User: The target is UPF0102 protein A2912_02570 from Candidatus Buchananbacteria: MDRLSLGKIGEKYARHYLWWRGYKILTANYRKRFGEVDLICKKGRTVVFVEVKTRRGLAAGWPEEAVTPEKLEKIMAAGLSYLAESRRRSDWRIDVLSILVNDQNQPIEIKHFKDVN

The starting nanobody, numbered sequentially, is: QVQLVESGGGLVQAGGSLRLSCAVSGRTFSVARVGWFRQAPGKEREFVAGINLRDDDTYVADSAKGRFTISRDNAKNSVYLQMDSLKPEDTALYYCAARREDPDDYYLVYLDADYWGQGTQVTVSS

Here is the predicted structure of the unmutated complex.
């Protein structure tokens, strides 16, 4: 009944992390037909489009799957659409958050890769 | 440097209320955010709520949204967590934590802080 998908769990923890680290959460799950952004937030004057990756398990090392160039283009296209619709002329960047949860879906480790584009 | 002292914990019946206080002292001008965290036995510490001391922006975790409110009193250098509609699942050791404004580019343990209090116990009986 109260089970959330792994992606929703990761996005919840990403919001906690980003807020605590000084970001302001602007919107979540911003979707266009040509792309989507998991979280859009702001740090200082910069708007940050965040891709959230979540895995469960205690395997050594982090996933090596960089966000593909095709995915980055889709994130960028959706993020720039957000800026246009919100009439923002901010600097922007794309970040990736990789979140590791344990078998009880509690967060145990996070890696924040800034400005991956 | 910065000291954080929690108070207001205790035993309360389900459905009841408590107000936690965090007194912030020392070199407080560098403190940008104050938050409440909790840890139940056998579980990882989790974020509950936070307040940005510069603009009073607040954030409350999903598990506490609509039940908990964070606020502050600048004159007393204190941050409060008002906890209403308490459930047995809220039973935990509650910590006050603070972050400075400095950005941090290192890999981090989830939700680390620059300063931690000693904690105050909240126990909610059914």
């Amino acid at each position: 009944m109260d089970r959330l998908s792994l992606g929703k769990i990761g996005e919840k923890y990403a919001r906690h992390y980003l807020w605590w680290r000084g970001y302001k959460i602007l919107t979540a799950n911003y979707r266009k037909r040509f792309g989507e952004v998991d979280l859009i937030c702001k740090k200082g004057r910069t708007v940050v489009f965040v891709e959230v990756k979540t895995r469960r398990g205690l395997a050594a090392g982090w996933p090596e799957e960089a966000v593909t160039p095709e995915k980055l283009e889709k994130i960028m296209a959706a993020g720039l659409s957000y800026l246009a619709e919100s009439r923002r002329r901010s600097d922007w960047r794309i970040d990736v958050l990789s979140i590791l949860v344990n078998d009880q879906n509690q967060p145990i480790e996070i890696k924040h890769f800034k400005d991956v584009n | 440097q910065v000291q954080l002292v929690e108070s207001g914990g205790g035993l309360v019946q389900a459905g009841g209320s408590l107000r936690l206080s965090c007194a912030v002292s020392g070199r407080t001008f560098s403190v940008a955010r104050v938050g409440w965290f909790r840890q139940a036995p056998g579980k990882e510490r989790e974020f509950v709520a936070g307040i940005n001391l510069r603009d009073d922006d607040t954030y409350v975790a999903d598990s506490a949204k609509g039940r908990f409110t964070i606020s502050r009193d600048n004159a007393k250098n204190s941050v409060y967590l008002q906890m209403d509609s308490l459930k047995p699942e809220d039973t935990a050791l509650y910590y006050c934590a603070a972050r400075r404004e400095d950005p941090d580019d290192y890999y981090l343990v989830y939700l680390d802080a620059d300063y931690w209090g000693q904690g105050t116990q909240v126990t909610v009986s059914s």

Model: All structures and outcomes here are computed predictions and may not reflect real binding.

User: Is this binder improved by p.Tyr59Asp + p.Tyr110Arg + p.Leu111Phe + p.Ala113Pro? Tyr59 hydrogen-bonds to target Arg15, Tyr110 to target Tyr13's backbone. Leu111 and Ala113 touch target Trp20, the latter lightly.

Model: It appears not; predicted binding worsens sharply. No reliable pose emerges, perhaps because charges replace two aromatic rings that pack against the target.

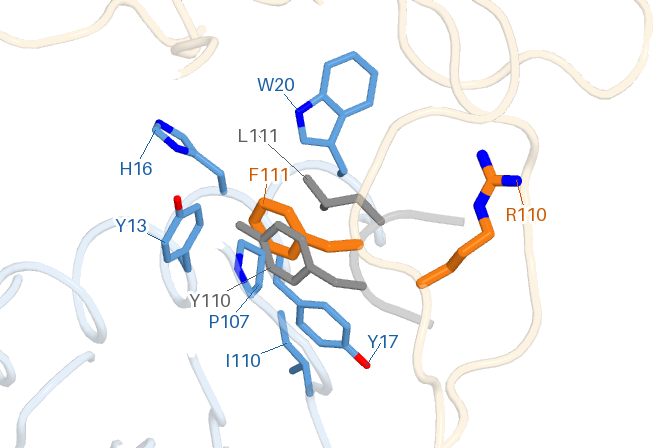
Binder p.Leu111Phe and p.Tyr110Arg near target Tyr13 and Trp20, with old side chains gray, new ones orange and target residues blue. In every panel, a dashed line is a polar contact in that particular model; the description keeps to bonds found in a majority of the models.

User: Is p.Arg33Lys + p.Asp57Asn + p.Tyr107Asp + p.Asp112Glu tolerated without loss of affinity? Arg33 and Asp57 contact target Trp19, Tyr107 lies against target Lys111 and Phe113, and Asp112's backbone bonds to target Trp20.

Model: No, much predicted affinity is lost. Asn57 and Glu112 keep their hydrogen bonds, Lys33 bonds to target Trp19's backbone, and Asp107 pairs with target Arg21. These may not repay the packing lost at binder positions 33 and 107.

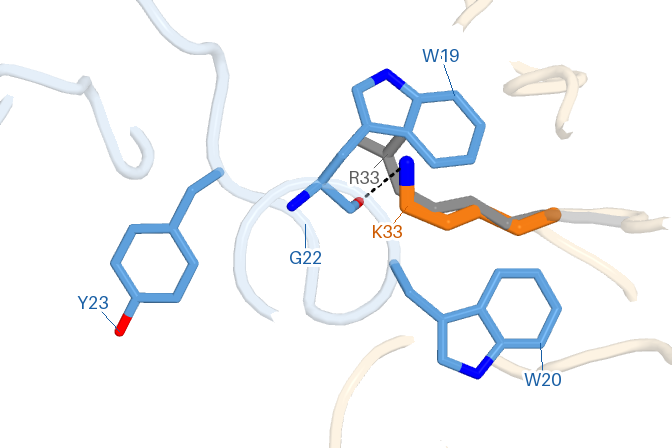
Binder p.Arg33Lys beside target Trp19 and Trp20.

User: True or false: p.Gly50Lys + p.Ala98Asp + p.Leu108Ile + p.Tyr110Gly changes binding very little. Gly50 and Ala98 graze target Trp19 and Trp20 respectively; Leu108 and Tyr110 rest against target Arg21 and Tyr13.

Model: False; modelled binding deteriorates greatly, with no dependable placement. Removing Tyr110's ring and introducing charges near the target's tryptophans could both contribute.

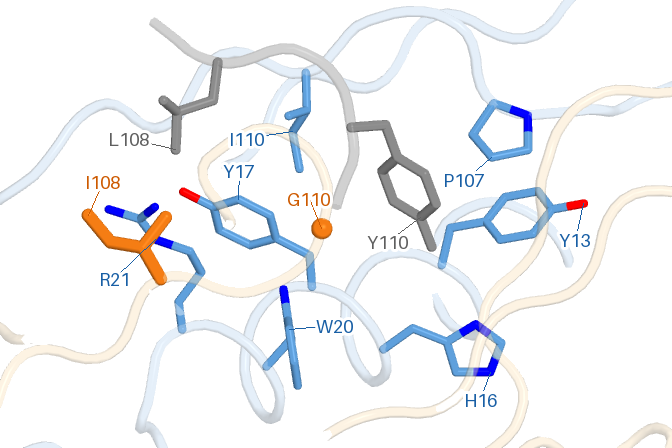
Binder p.Tyr110Gly and p.Leu108Ile near target Tyr13 and Arg21, overlaid on the baseline pose.

User: Does p.Asn52Leu + p.Tyr59Arg + p.Ala98Thr + p.Tyr110Ile confer improved recognition? Asn52 and Ala98 skim the target's tryptophans. Tyr59 covers target His16 and Trp19; Tyr110 meets target Tyr13, Pro107 and Ile110.

Model: No, predicted recognition is far worse and the pose is uncertain. Isoleucine cannot supply tyrosine's hydroxyl, and Arg59 might repel target Arg15.

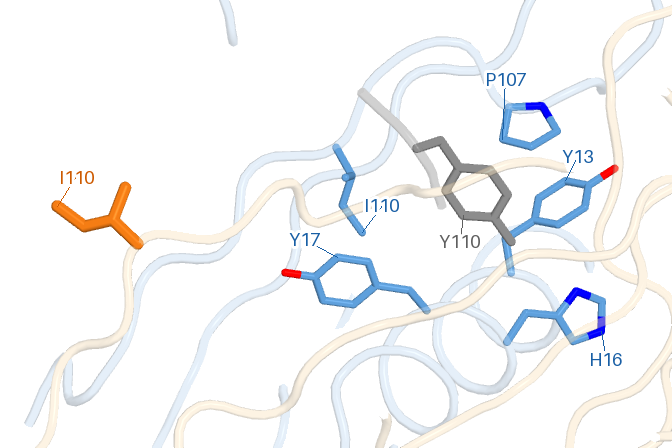
Binder p.Tyr110Ile near target Tyr13 and Ile110, overlaid on the baseline pose.

User: Is p.Arg33Asn + p.Asp57Leu + p.Tyr59Val + p.Leu108Asn stronger or weaker than the baseline? The first three original residues contact target Trp19; Leu108 touches target Arg21.

Model: Much weaker, by prediction, and no convincing complex forms. Stripping packing and hydrogen-bonding groups from around target Trp19 is a plausible cause.

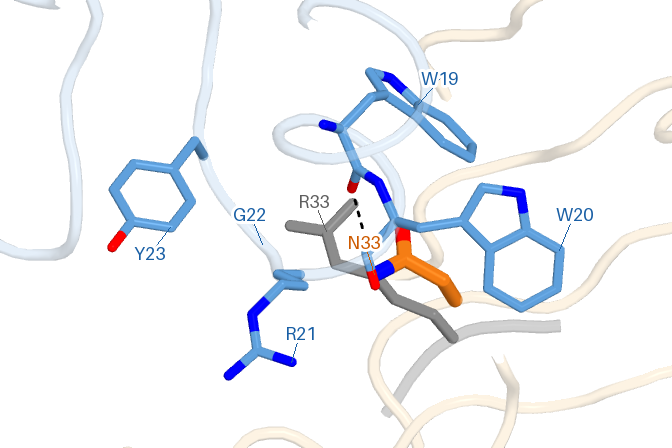
Binder p.Arg33Asn beside target Trp19 and Trp20.

User: Is the binder improved by p.Arg33Phe + p.Tyr59Gln + p.Ala98Phe + p.Leu111Trp? Arg33, Leu111 and, faintly, Ala98 touch target Trp20, while Tyr59 bonds to target Arg15.

Model: It appears not; computed binding worsens. Phe33 and Trp111 keep their predecessors' partners, and Phe98 makes no lasting contact. Gln59 drops the bond to target Arg15, which the added bulk apparently cannot offset.

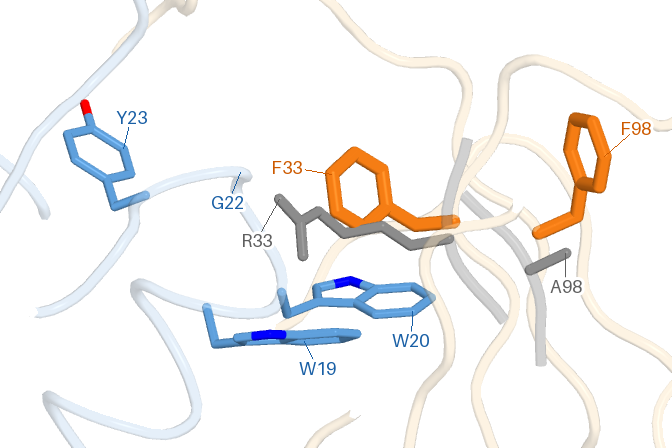
Binder p.Arg33Phe and p.Ala98Phe near target Trp19 and Trp20.

User: Is p.Val34Trp + p.Ala97Phe + p.Asp104Trp + p.Tyr110Leu tolerated? Val34 brushes target Trp20 and Ala97 sits against it. Asp104 salt-bridges target Arg21, and Tyr110 bonds to target Tyr13.

Model: No, predicted affinity falls steeply, leaving no trustworthy pose. Large rings may crowd target Trp20, while Leu110 lacks a hydrogen-bonding side chain.

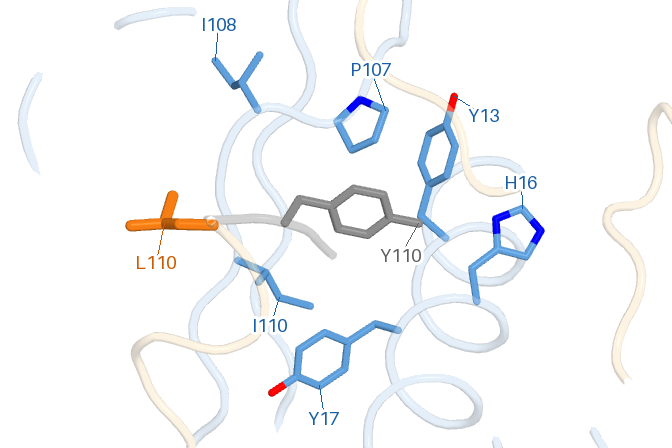
Binder p.Tyr110Leu near target Tyr13 and Ile110, overlaid on the baseline pose.

User: True or false: p.Arg54Ser + p.Tyr106Ser + p.Tyr107Pro + p.Leu108Gly changes binding very little. Arg54 and Tyr106 have no regular partners; Tyr107 meets target Lys111 and Phe113, and Leu108 target Arg21.

Model: False; predicted binding improves, making this the baseline. Pro107 and Gly108 only graze the target, but new hydrogen bonds link Ser106's backbone to target Arg21, Arg99 to target Trp20's backbone, and Asp105 to target Tyr23. Smaller side chains may let the CDR3 loop settle differently, though no single mutation can be credited.

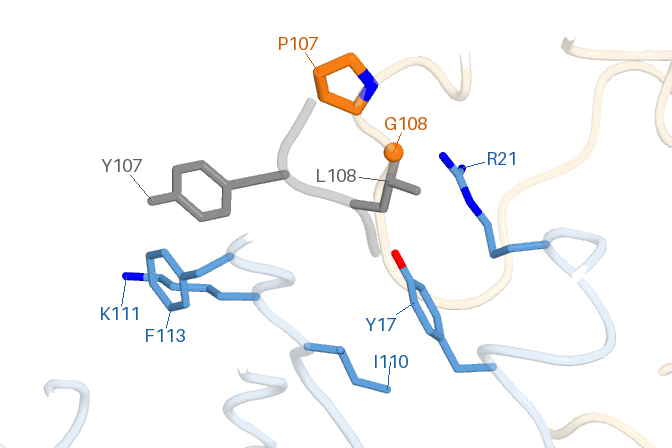
Binder p.Leu108Gly and p.Tyr107Pro near target Arg21 and Lys111.

User: Does p.Tyr59Met + p.Ala97Trp + p.Arg99Tyr + p.Leu111Phe improve recognition? Tyr59 bonds to target Arg15. Ala97, Arg99 and, now marginally, Leu111 touch target Trp20.

Model: No, modelled recognition worsens greatly. Trp97 reaches both target tryptophans, but Phe111 makes no stable contact, Met59 and Tyr99 lose hydrogen bonds, and binder Asp62's salt bridge to target Arg15 disappears. Those polar losses probably outweigh the extra packing.

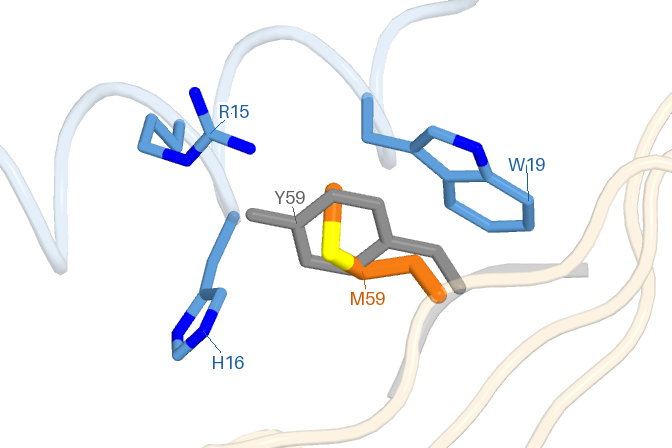
Binder p.Tyr59Met beside target Arg15, His16 and Trp19.

User: Is p.Glu101Asp + p.Pro103Asp + p.Val109Pro + p.Leu111Val stronger or weaker? Glu101 and Pro103 lack consistent contacts; Val109 skims target Tyr17 and Arg21, and Leu111 target Trp20.

Model: Stronger, by prediction, so it becomes the baseline. Only Pro109 among the new residues touches the target, and lightly. However, binder Gly108 and Tyr110 pair backbones with target Ile110 and Ile108, and binder Asp62 gains bonds to target His16, although the Arg99 and Asp105 hydrogen bonds go. Proline may help shape the loop against the target's strand.

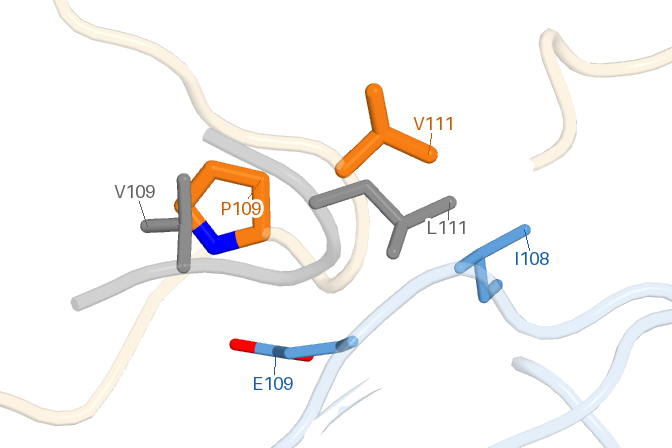
Binder p.Val109Pro and p.Leu111Val near target Ile108 and Glu109, with the earlier binder overlaid on the new pose.

User: Is this binder improved by p.Gly50Ile + p.Asp102Tyr + p.Gly108Arg + p.Tyr110Phe? Gly50 grazes target Trp19, Asp102 has no regular partner, and Gly108 and Tyr110 pair with the target's strand.

Model: It appears not; predicted binding worsens sharply. Ile50 reaches both target tryptophans, but both strand bonds vanish, and Phe110 loses the bond to target Tyr13. Glycine's flexibility and tyrosine's hydroxyl may both matter.

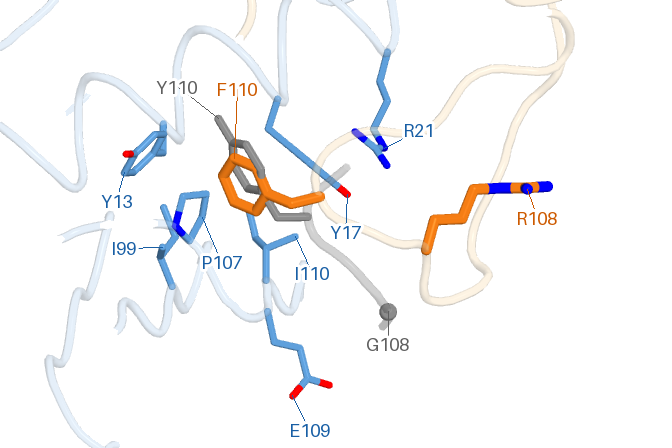
Binder p.Tyr110Phe and p.Gly108Arg near target Tyr13, Arg21 and Ile110.

User: Is p.Gly50Leu + p.Arg99Ser + p.Pro107Met + p.Pro109Met tolerated? Gly50 skims target Trp19, Arg99 lies against target Trp20 and Arg21, Pro107 meets target Lys111, and Pro109 brushes the strand.

Model: No, computed affinity drops heavily. Both methionines contact the strand, but Ser99 hardly reaches target Trp20. Leu50 meets both tryptophans and may displace binder Arg33, which leaves target Trp19.

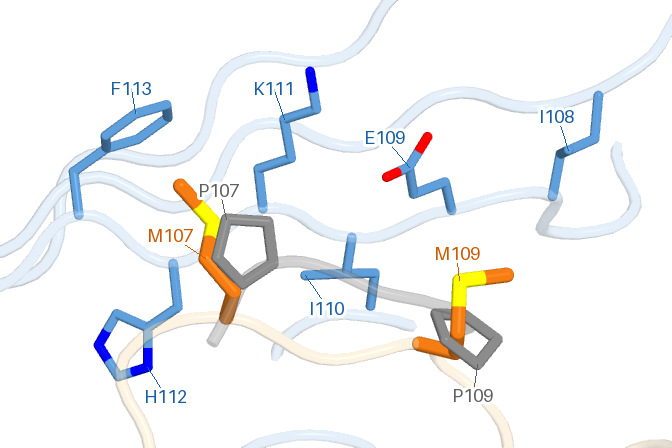
Binder p.Pro109Met and p.Pro107Met beside target Glu109 and Lys111.

User: True or false: p.Asp57Asn + p.Thr58Ser + p.Asp103Ser + p.Tyr110Trp changes binding very little. Asp57 bonds to target Trp19, Thr58 grazes it, Asp103 lacks steady contacts, and Tyr110 bonds to target Tyr13 and Ile108.

Model: False; predicted binding deteriorates greatly. Asn57 keeps its bond, while Trp110 packs broadly but loses both of tyrosine's. The larger ring may fit this site poorly.

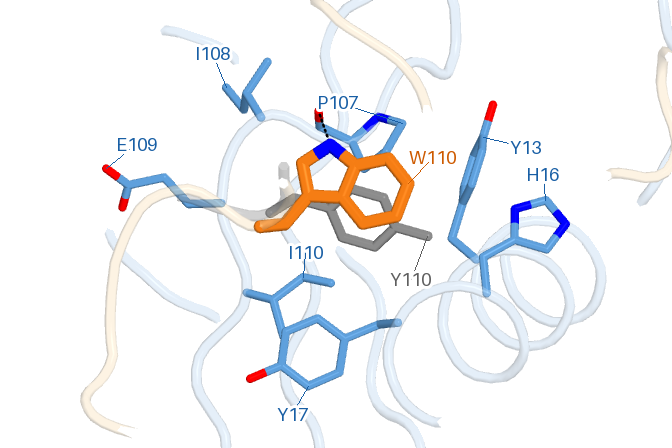
Binder p.Tyr110Trp among target Tyr13, Tyr17 and Ile110.

User: Does p.Asp57Thr + p.Arg99Tyr + p.Pro107Glu + p.Tyr110Trp improve recognition? The original residues contact target Trp19, Trp20, Lys111 and Tyr13, respectively.

Model: No, modelled recognition is far worse. Tyr99 retains its packing, but Thr57 loses its hydrogen bond and Glu107 finds no partner. Trp110 bonds to target Pro107's backbone while leaving target Tyr13, again suggesting a poor fit.

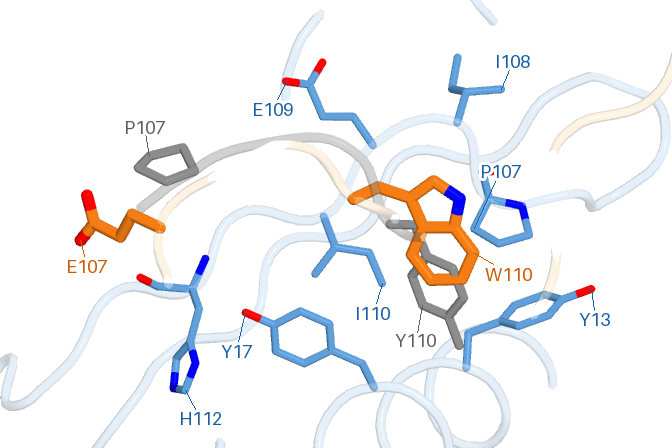
Binder p.Tyr110Trp and p.Pro107Glu near target Tyr13 and Pro107.

User: Is p.Gly50Ser + p.Tyr59Phe + p.Pro109Val + p.Ala113Ser stronger or weaker? Tyr59 bonds to target Arg15; Gly50, Pro109 and Ala113 lightly touch target Trp19, Ile108 and Trp20, respectively.

Model: Much weaker, by prediction. Phe59 keeps its packing but has no hydroxyl for target Arg15. Ser50 may crowd the tryptophans it now touches, and Val109 may loosen the loop.

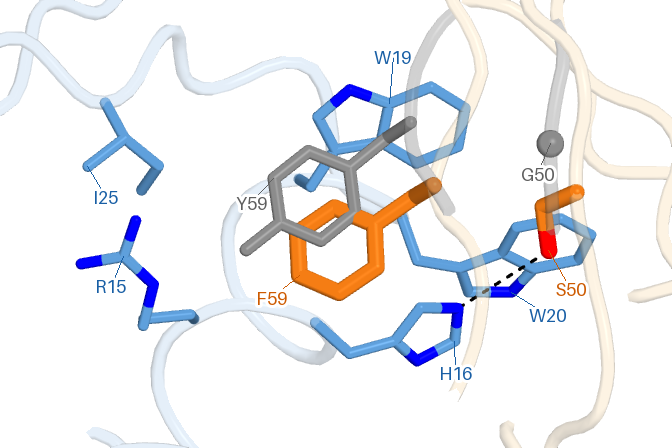
Binder p.Tyr59Phe and p.Gly50Ser near target Arg15, Trp19 and Trp20.

User: Is the binder improved by p.Asn52Lys + p.Asp57Ser + p.Arg100Glu + p.Pro107Tyr? Asn52 skims target Trp19, Asp57 bonds to it, Arg100 has no regular partner, and Pro107 meets target Lys111.

Model: It appears not; predicted binding is about unchanged, and the baseline stays. Ser57 loses the hydrogen bond while Tyr107 adds contact with target Phe113. These may cancel, or both may matter little.

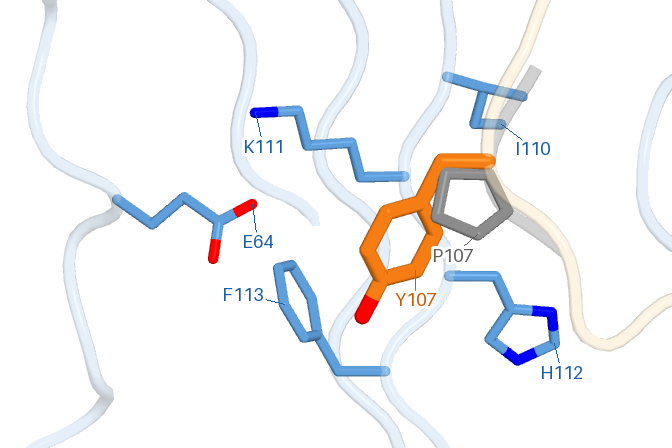
Binder p.Pro107Tyr beside target Lys111 and Phe113.

User: Which design is best, and what does this target want?

Model: The best combines p.Arg54Ser + p.Tyr106Ser + p.Tyr107Pro + p.Leu108Gly with p.Glu101Asp + p.Pro103Asp + p.Val109Pro + p.Leu111Val. It has a confidently modelled interface and far better predicted binding than the start: QVQLVESGGGLVQAGGSLRLSCAVSGRTFSVARVGWFRQAPGKEREFVAGINLSDDDTYVADSAKGRFTISRDNAKNSVYLQMDSLKPEDTALYYCAARRDDDDDSPGPYVDADYWGQGTQVTVSS

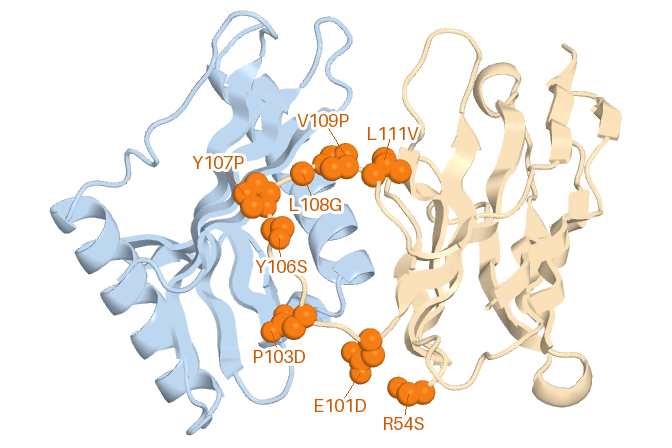
The final complex, with the target pale blue, the binder pale orange and side chains differing from the start as orange spheres.

Mutations always come in groups, so individual preferences are inferences. The predictions favor binder Tyr59 and Tyr110, whose rings pack while their hydroxyls can reach target Arg15 and Tyr13's backbone. They favor acidic Asp62 beside target Arg15 and His16, and a surround for target Trp19 and Trp20 built from aromatic Phe37 and Phe47, long Arg33 and Arg99, and small Gly50 and Ala97. In CDR3, they favor Gly108 and Pro109, with backbone pairing to the target's strand; positions 57 and 107 seem more forgiving.

The predictions argue against replacing either key tyrosine, crowding the target's tryptophans, or trading the strand's hydrogen bonds for bulk.